The site on the TnpV protein from Eubacteriales posed a problem of mixed chemistry. It spanned helix, strand and loop, with aliphatic and aromatic side chains lying among polar ones. A binder had to cover the nonpolar surface without leaving buried polar groups unpaired.

Target sequence, possibly one domain of the protein: MSYLITYTNVNGYLIPNLTFKSGEQMEQLGKYGFLRRDYLKNHKNSLYQVMLLQDTIGGHLLEVDKVARAREEVILKQLEEKEPLSDKEADQMAWVRAANQHRAIAEEIILRELL

Starting design, a 64-residue minibinder: STEEEIEYVARVYRKTKRRYDRFIARVPPGAPGAEQARRRFEDILRRLREILSDLVERLEEENQ

The predicted pose of the binder on its target:
Amino acid sequence: MSYLITYTNVNGYLIPNLTFKSGEQMEQLGKYGFLRRDYLKNHKNSLYQVMLLQDTIGGHLLEVDKVARAREEVILKQLEEKEPLSDKEADQMAWVRAANQHRAIAEEIILRELL
Amino acid sequence: STEEEIEYVARVYRKTKRRYDRFIARVPPGAPGAEQARRRFEDILRRLREILSDLVERLEEENQ
């Protein structure tokens, strides 16, 4: 992960930018981004603090979130192929319970792979 | 491992220190924005040293 120091030319001098892009980026996180953040804060806190200082934490979390959501889609398709969901119009509660079970299974797999 | 964390943070510190030294060498203290940038660099370096100190203390405790 590269350290993001950008510069602004001020009267011929390159002055480091003082903005914190990770703040805005972290507002856009989905559930897997937050889970990754919590993991880092609780189990790799020194690395988490360094990534904050370097303003690289936001980009890292967004990338993890993107990859995890893509992986979730694949896993959910595989689960439906093996255990097709019931007809939603025929029994809405059974459909919801099965769909929630599939999502829980996918989440557990993704958490194991990301750790 | 704690040793891996120390190595990582030390690399970040050295990289940041080189950038700081170049900034000090190339930008006059009176240039617009220079003092705020200097304080930012020095704050980052100080906080990295604090993280390293905490990690070294943790490693020493693990080796008791």

All structures and outcomes below were computed and remain unverified by experiment. Each step mutated the baseline, the best design up to that point, and was compared with it. The starting design had no reliable pose on the target.

## Step 1: P28S and F41Y

The predicted verdict on P28S, in the binder's loop, with F41Y, in helix 2, was destabilizing for binding. Neither design had a reliable pose, so contacts could not explain the loss or assign it to either mutation. Both were discarded.

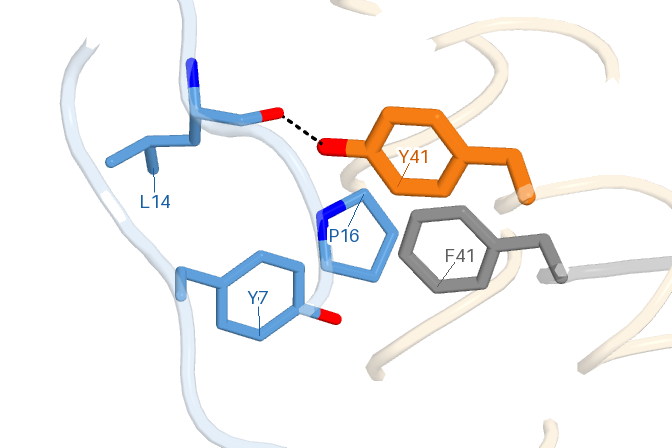
F41Y near target Y7, L14 and P16, with the old side chain in gray, the new one in orange and target residues in blue. Here and below, any dashes link polar atoms that lie close in one sampled model; only those that persist from model to model count as bonds in the text.

## Step 2: G33P

When G33P was applied, predicted binding stayed about the same. Proline restricts the backbone far more than glycine, but this loop substitution left the pose unresolved and was not kept.

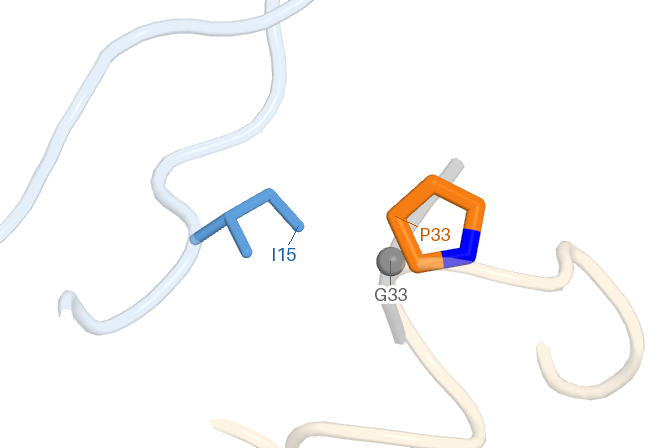
G33P near target I15.

## Step 3: V12I

The V12I variant was modelled to bind about as well as the baseline. One more carbon on this helix 1 side chain did not settle the pose, and valine remained.

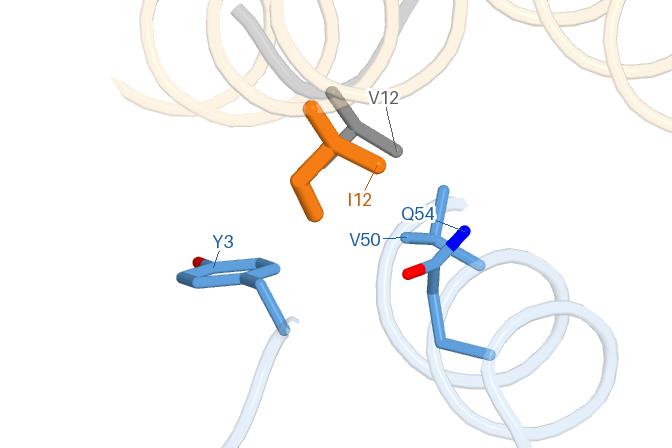
V12I near target Y3, V50 and Q54.

## Step 4: K15Q, I44K and L48I

Together, K15Q, I44K and L48I were predicted to stabilize binding. A credible pose appeared for the first time. In helix 2, binder K44 and I48 both grazed target L53 and Q54, while Q15 in helix 1 found no lasting partner. Lysine may have suited this spot by offering a hydrocarbon stem to leucine and a polar tip to glutamine, but no mutation could be credited alone. The triple mutant became the baseline.

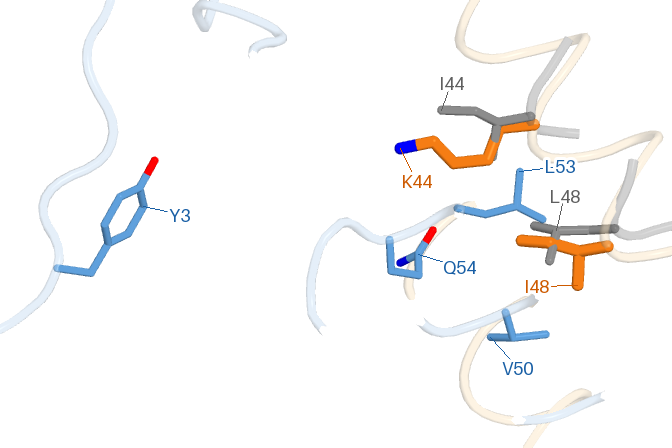
L48I and I44K near target Y3, V50, L53 and Q54.

## Step 5: P28R and R40Q

With P28R and R40Q applied, computed binding was essentially unchanged. Loop residue P28 had rested on target Y13, whereas arginine made no steady contact. In helix 2, R40 had packed against target L18, which the shorter glutamine only brushed. These losses carried no evident cost, but neither mutation was adopted.

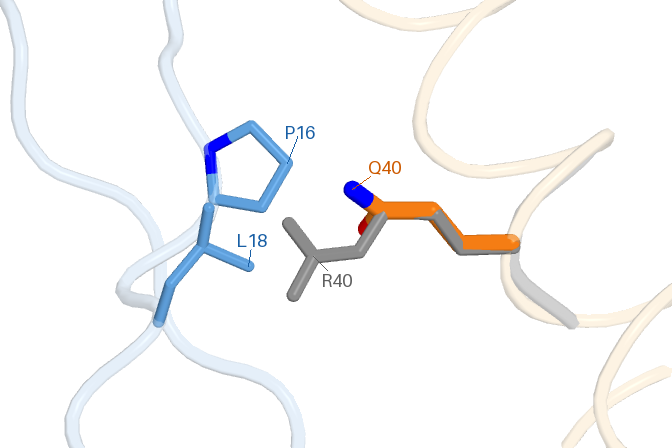
R40Q near target P16 and L18, with the old binder laid onto the new pose.

## Step 6: L55H

The L55H variant was predicted to be a far weaker binder than the baseline. L55 in helix 2 had packed against target S46, and with histidine the design lost its reliable pose. A rigid, polar ring probably fitted poorly in the space leucine had filled, and L55 was retained.

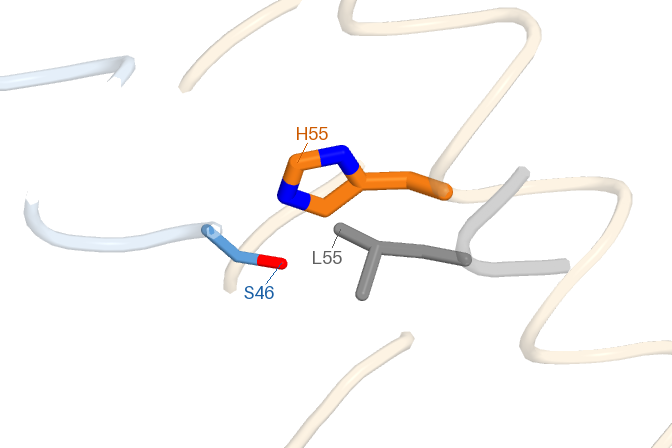
L55H near target S46.

## Step 7: R19V

R19V was computed to be neutral for binding. Arginine at this helix 1 position had no consistent contact, while valine packed against target I5, and binder V27 gained contact with target Y13. The added nonpolar packing brought no clear advantage, so the baseline stood.

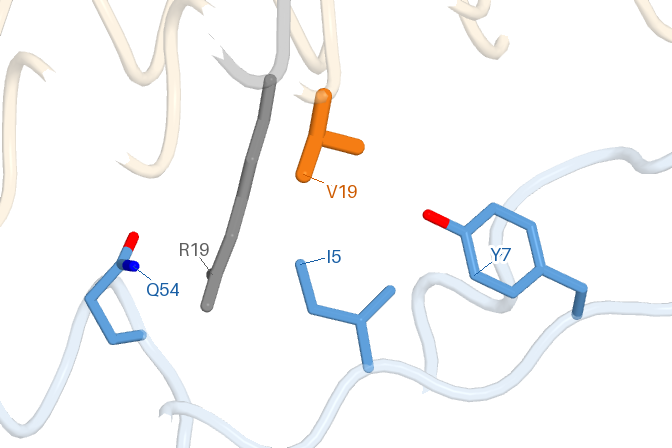
R19V near target I5, Y7 and Q54.

## Step 8: D43Y

When D43Y was applied, predicted binding strengthened. The helix 2 aspartate had no steady partner, whereas tyrosine just reached target L53. An aromatic ring plausibly suited that leucine better than a carboxylate did. The new contact was light, however, and binder I51 lost its packing on target Q49, so the explanation was partial. D43Y was carried forward.

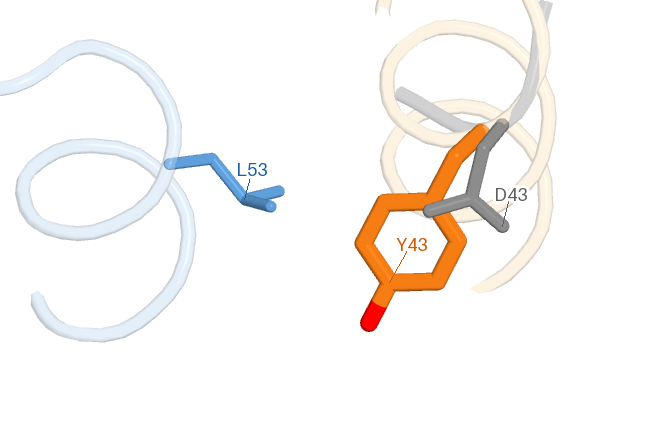
D43Y near target L53.

## Step 9: L55V

The L55V variant was indistinguishable from the baseline in modelled binding. The shorter valine kept only a light touch on target S46. Elsewhere, binder E5 gained a hydrogen bond to that serine and binder K44 and I48 packed against target L53, while binder V27 left target I15. Taken with L55H, this suggested that aliphatic character mattered more here than length. Leucine stayed.

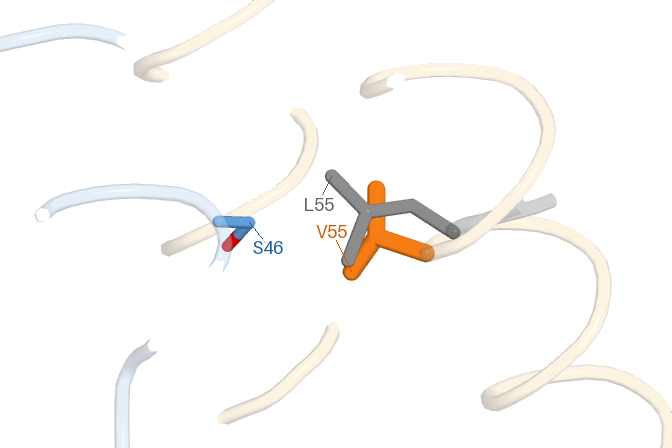
L55V near target S46.

## Step 10: Y8F and A37V

The predicted effect of Y8F with A37V was stabilizing. In helix 1, Y8 had packed on target L47, and phenylalanine covered both L47 and V50. In helix 2, A37 had only skimmed target I15, whereas valine sat against target P16 and L18. Binder Y43 also settled onto target L53.

Removing a hydroxyl and enlarging a small side chain both probably improved the fit to nonpolar surface, although their contributions were not separated. Both mutations entered the baseline.

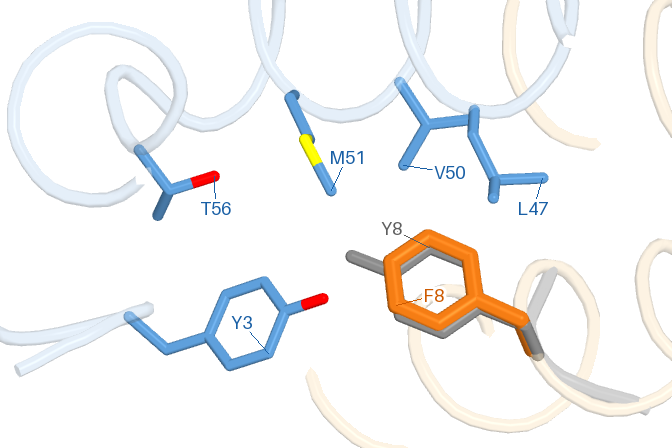
Y8F near target Y3, L47, V50, M51 and T56.

## Step 11: Q15R and A31F

Once Q15R and A31F were applied, computed binding weakened. Q15 in helix 1 had brushed target Y3, and A31 in the loop had brushed target Y13. Neither larger replacement held a contact. Binder F8, V27 and P32 also lost their packing on target V50, I15 and V10, respectively. The added bulk may have disturbed how the binder sat, but the responsible mutation was not identified, and both were dropped.

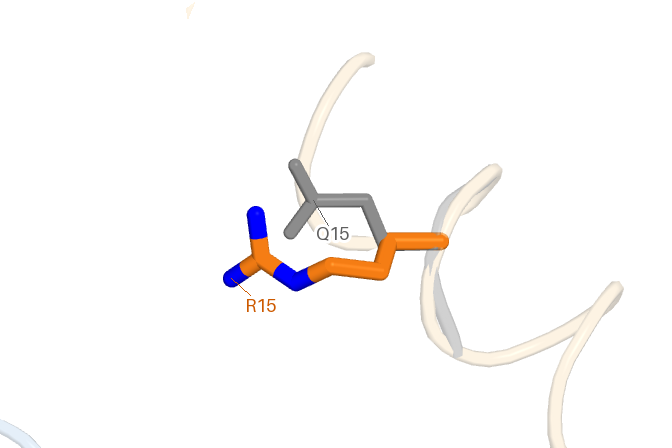
Q15R, with the old binder laid onto the new pose and no target residue close enough to draw.

## Step 12: R26M

The R26M variant was predicted to match the baseline. At the end of helix 1, both arginine and methionine made only glancing contact with target Y13, so charge appeared to matter little there. Arginine was kept.

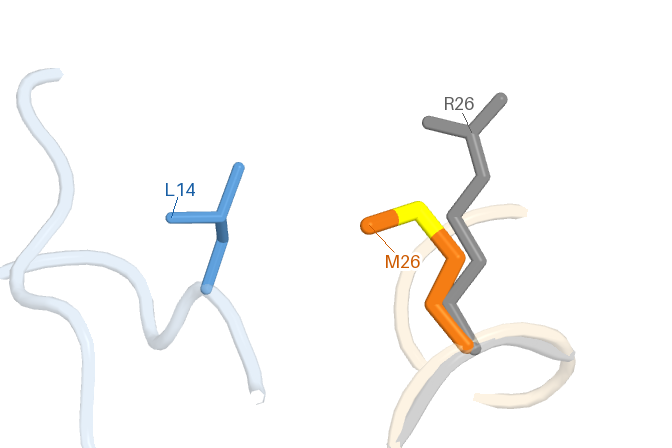
R26M near target L14.

## Step 13: E5K

E5K was computed to be strongly destabilizing for binding. Binder E5, in helix 1, had packed against target K44 and L47 and formed a salt bridge with that lysine. After the charge reversal, no reliable pose remained. Replacing attraction with repulsion between two lysines was the likely cause, and glutamate was retained.

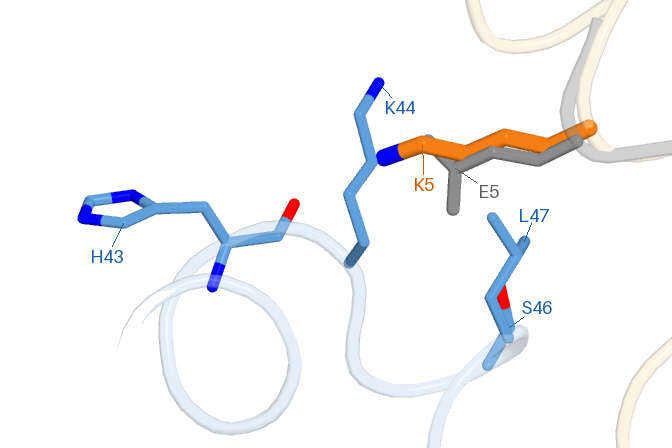
E5K near target H43, K44, S46 and L47, with the variant laid onto the earlier design's pose.

## Step 14: F41E

When F41E was applied, predicted binding held roughly level. F41 in helix 2 had packed on target P16, whereas glutamate made no steady contact and the pose shifted. Binder F23 and V37 gained packing on target I5, while binder V27, P28 and P32 lost target I15, Y13 and V10, respectively. The new contacts may have offset the losses, so this did not show that F41 was dispensable in the original pose. The mutation was not adopted.

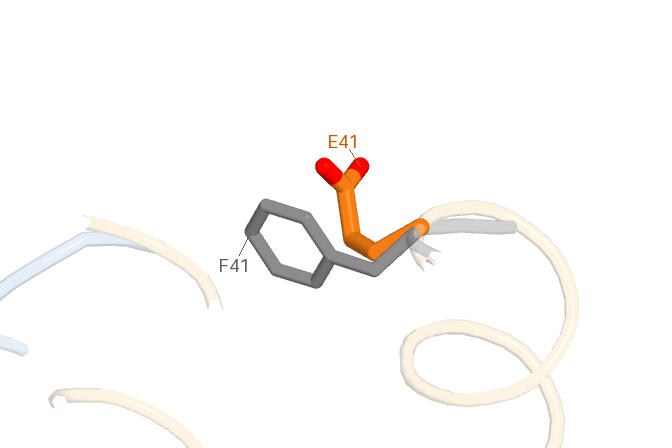
F41E, with the old binder laid onto the new pose and no target residue close enough to draw.

## Step 15: R19V

The R19V variant of the current baseline was a stronger binder in the prediction. R19 now lay against target Y3 and I5, and valine kept only the I5 contact, so added packing did not explain the gain. A compact, uncharged side chain may have suited this nonpolar spot once D43Y, Y8F and A37V were present. The same mutation had been neutral in step 7, which indicated that its value depended on the rest of the design. R19V was carried forward.

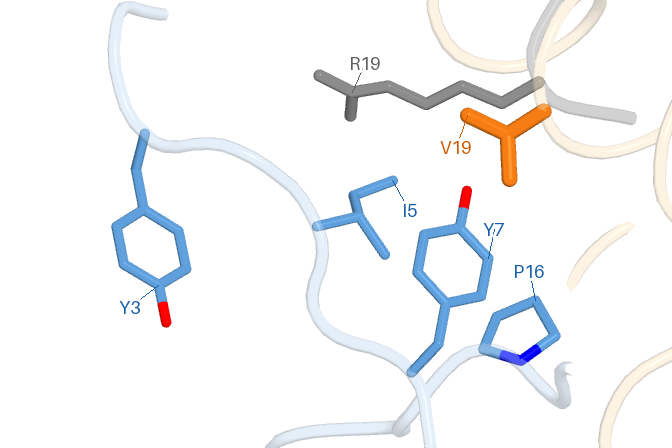
R19V near target Y3, I5, Y7 and P16.

## Step 16: D54E

D54E was predicted to be neutral for binding. Neither acidic side chain at this helix 2 position engaged the target steadily, and aspartate remained.

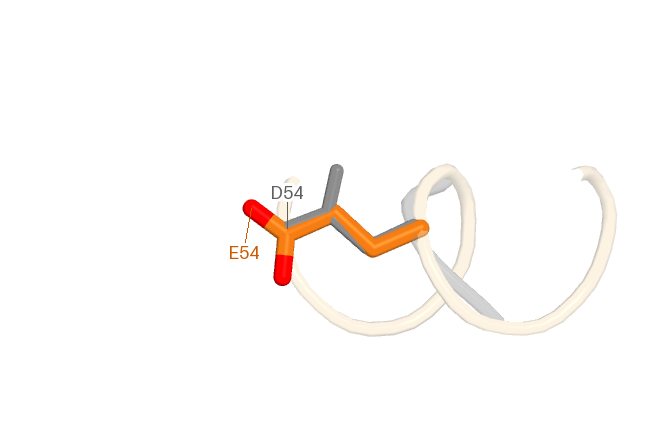
D54E, with no target residue close enough to draw.

## The resulting design

The best design came from step 15 and carried Y8F, K15Q, R19V, A37V, D43Y, I44K and L48I. It was predicted to bind far better than the starting design, with a confidently modelled interface.

Final sequence: STEEEIEFVARVYRQTKRVYDRFIARVPPGAPGAEQVRRRFEYKLRRIREILSDLVERLEEENQ

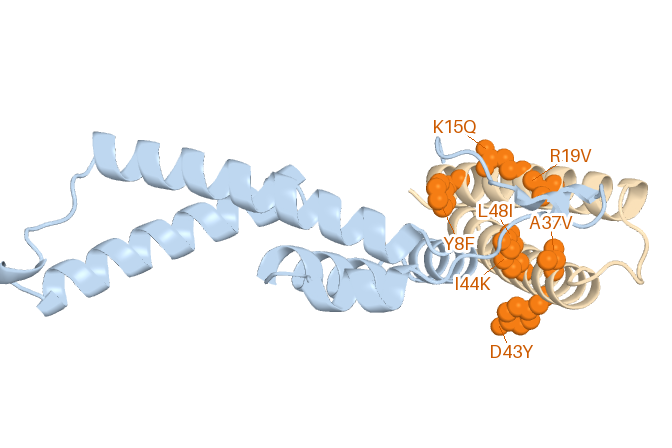
The whole final complex, with the target in pale blue, the binder in pale orange and side chains that differ from the start as orange spheres.

## What the predictions favored

The predictions favored nonpolar packing on two regions of the target. On the helical region, binder F8, V9, V12 and I51 surrounded target V50, with F8 also covering target L47. Binder Y43 and R47 lay against target L53, and binder L55 against target S46. On the strand and loop region, binder F23, V37 and F41 met target P16, and binder Q36, V37, R40 and F41 met target L18. Binder V19 rested on target I5, while loop residues V27, P28 and P32 covered target Y13, I15 and V10. The preferred side chains were aromatic at binder positions 8 and 43 and aliphatic at 19, 37 and 55, although 8 and 37 were only changed together.

Polar contacts complemented this packing. The clearest preference was for an acidic residue at binder position 5, opposite target K44. Binder T16 and K44 hydrogen-bonded to target Q54, and binder R40 to the backbone of target L53, although these bonds were not tested individually.

The predictions argued most strongly against lysine at binder position 5 and histidine at 55, and also against enlarging 15 and 31 together. The mutations tried at binder positions 26 and 54, which had little or no contact with the target, offered no predicted gain.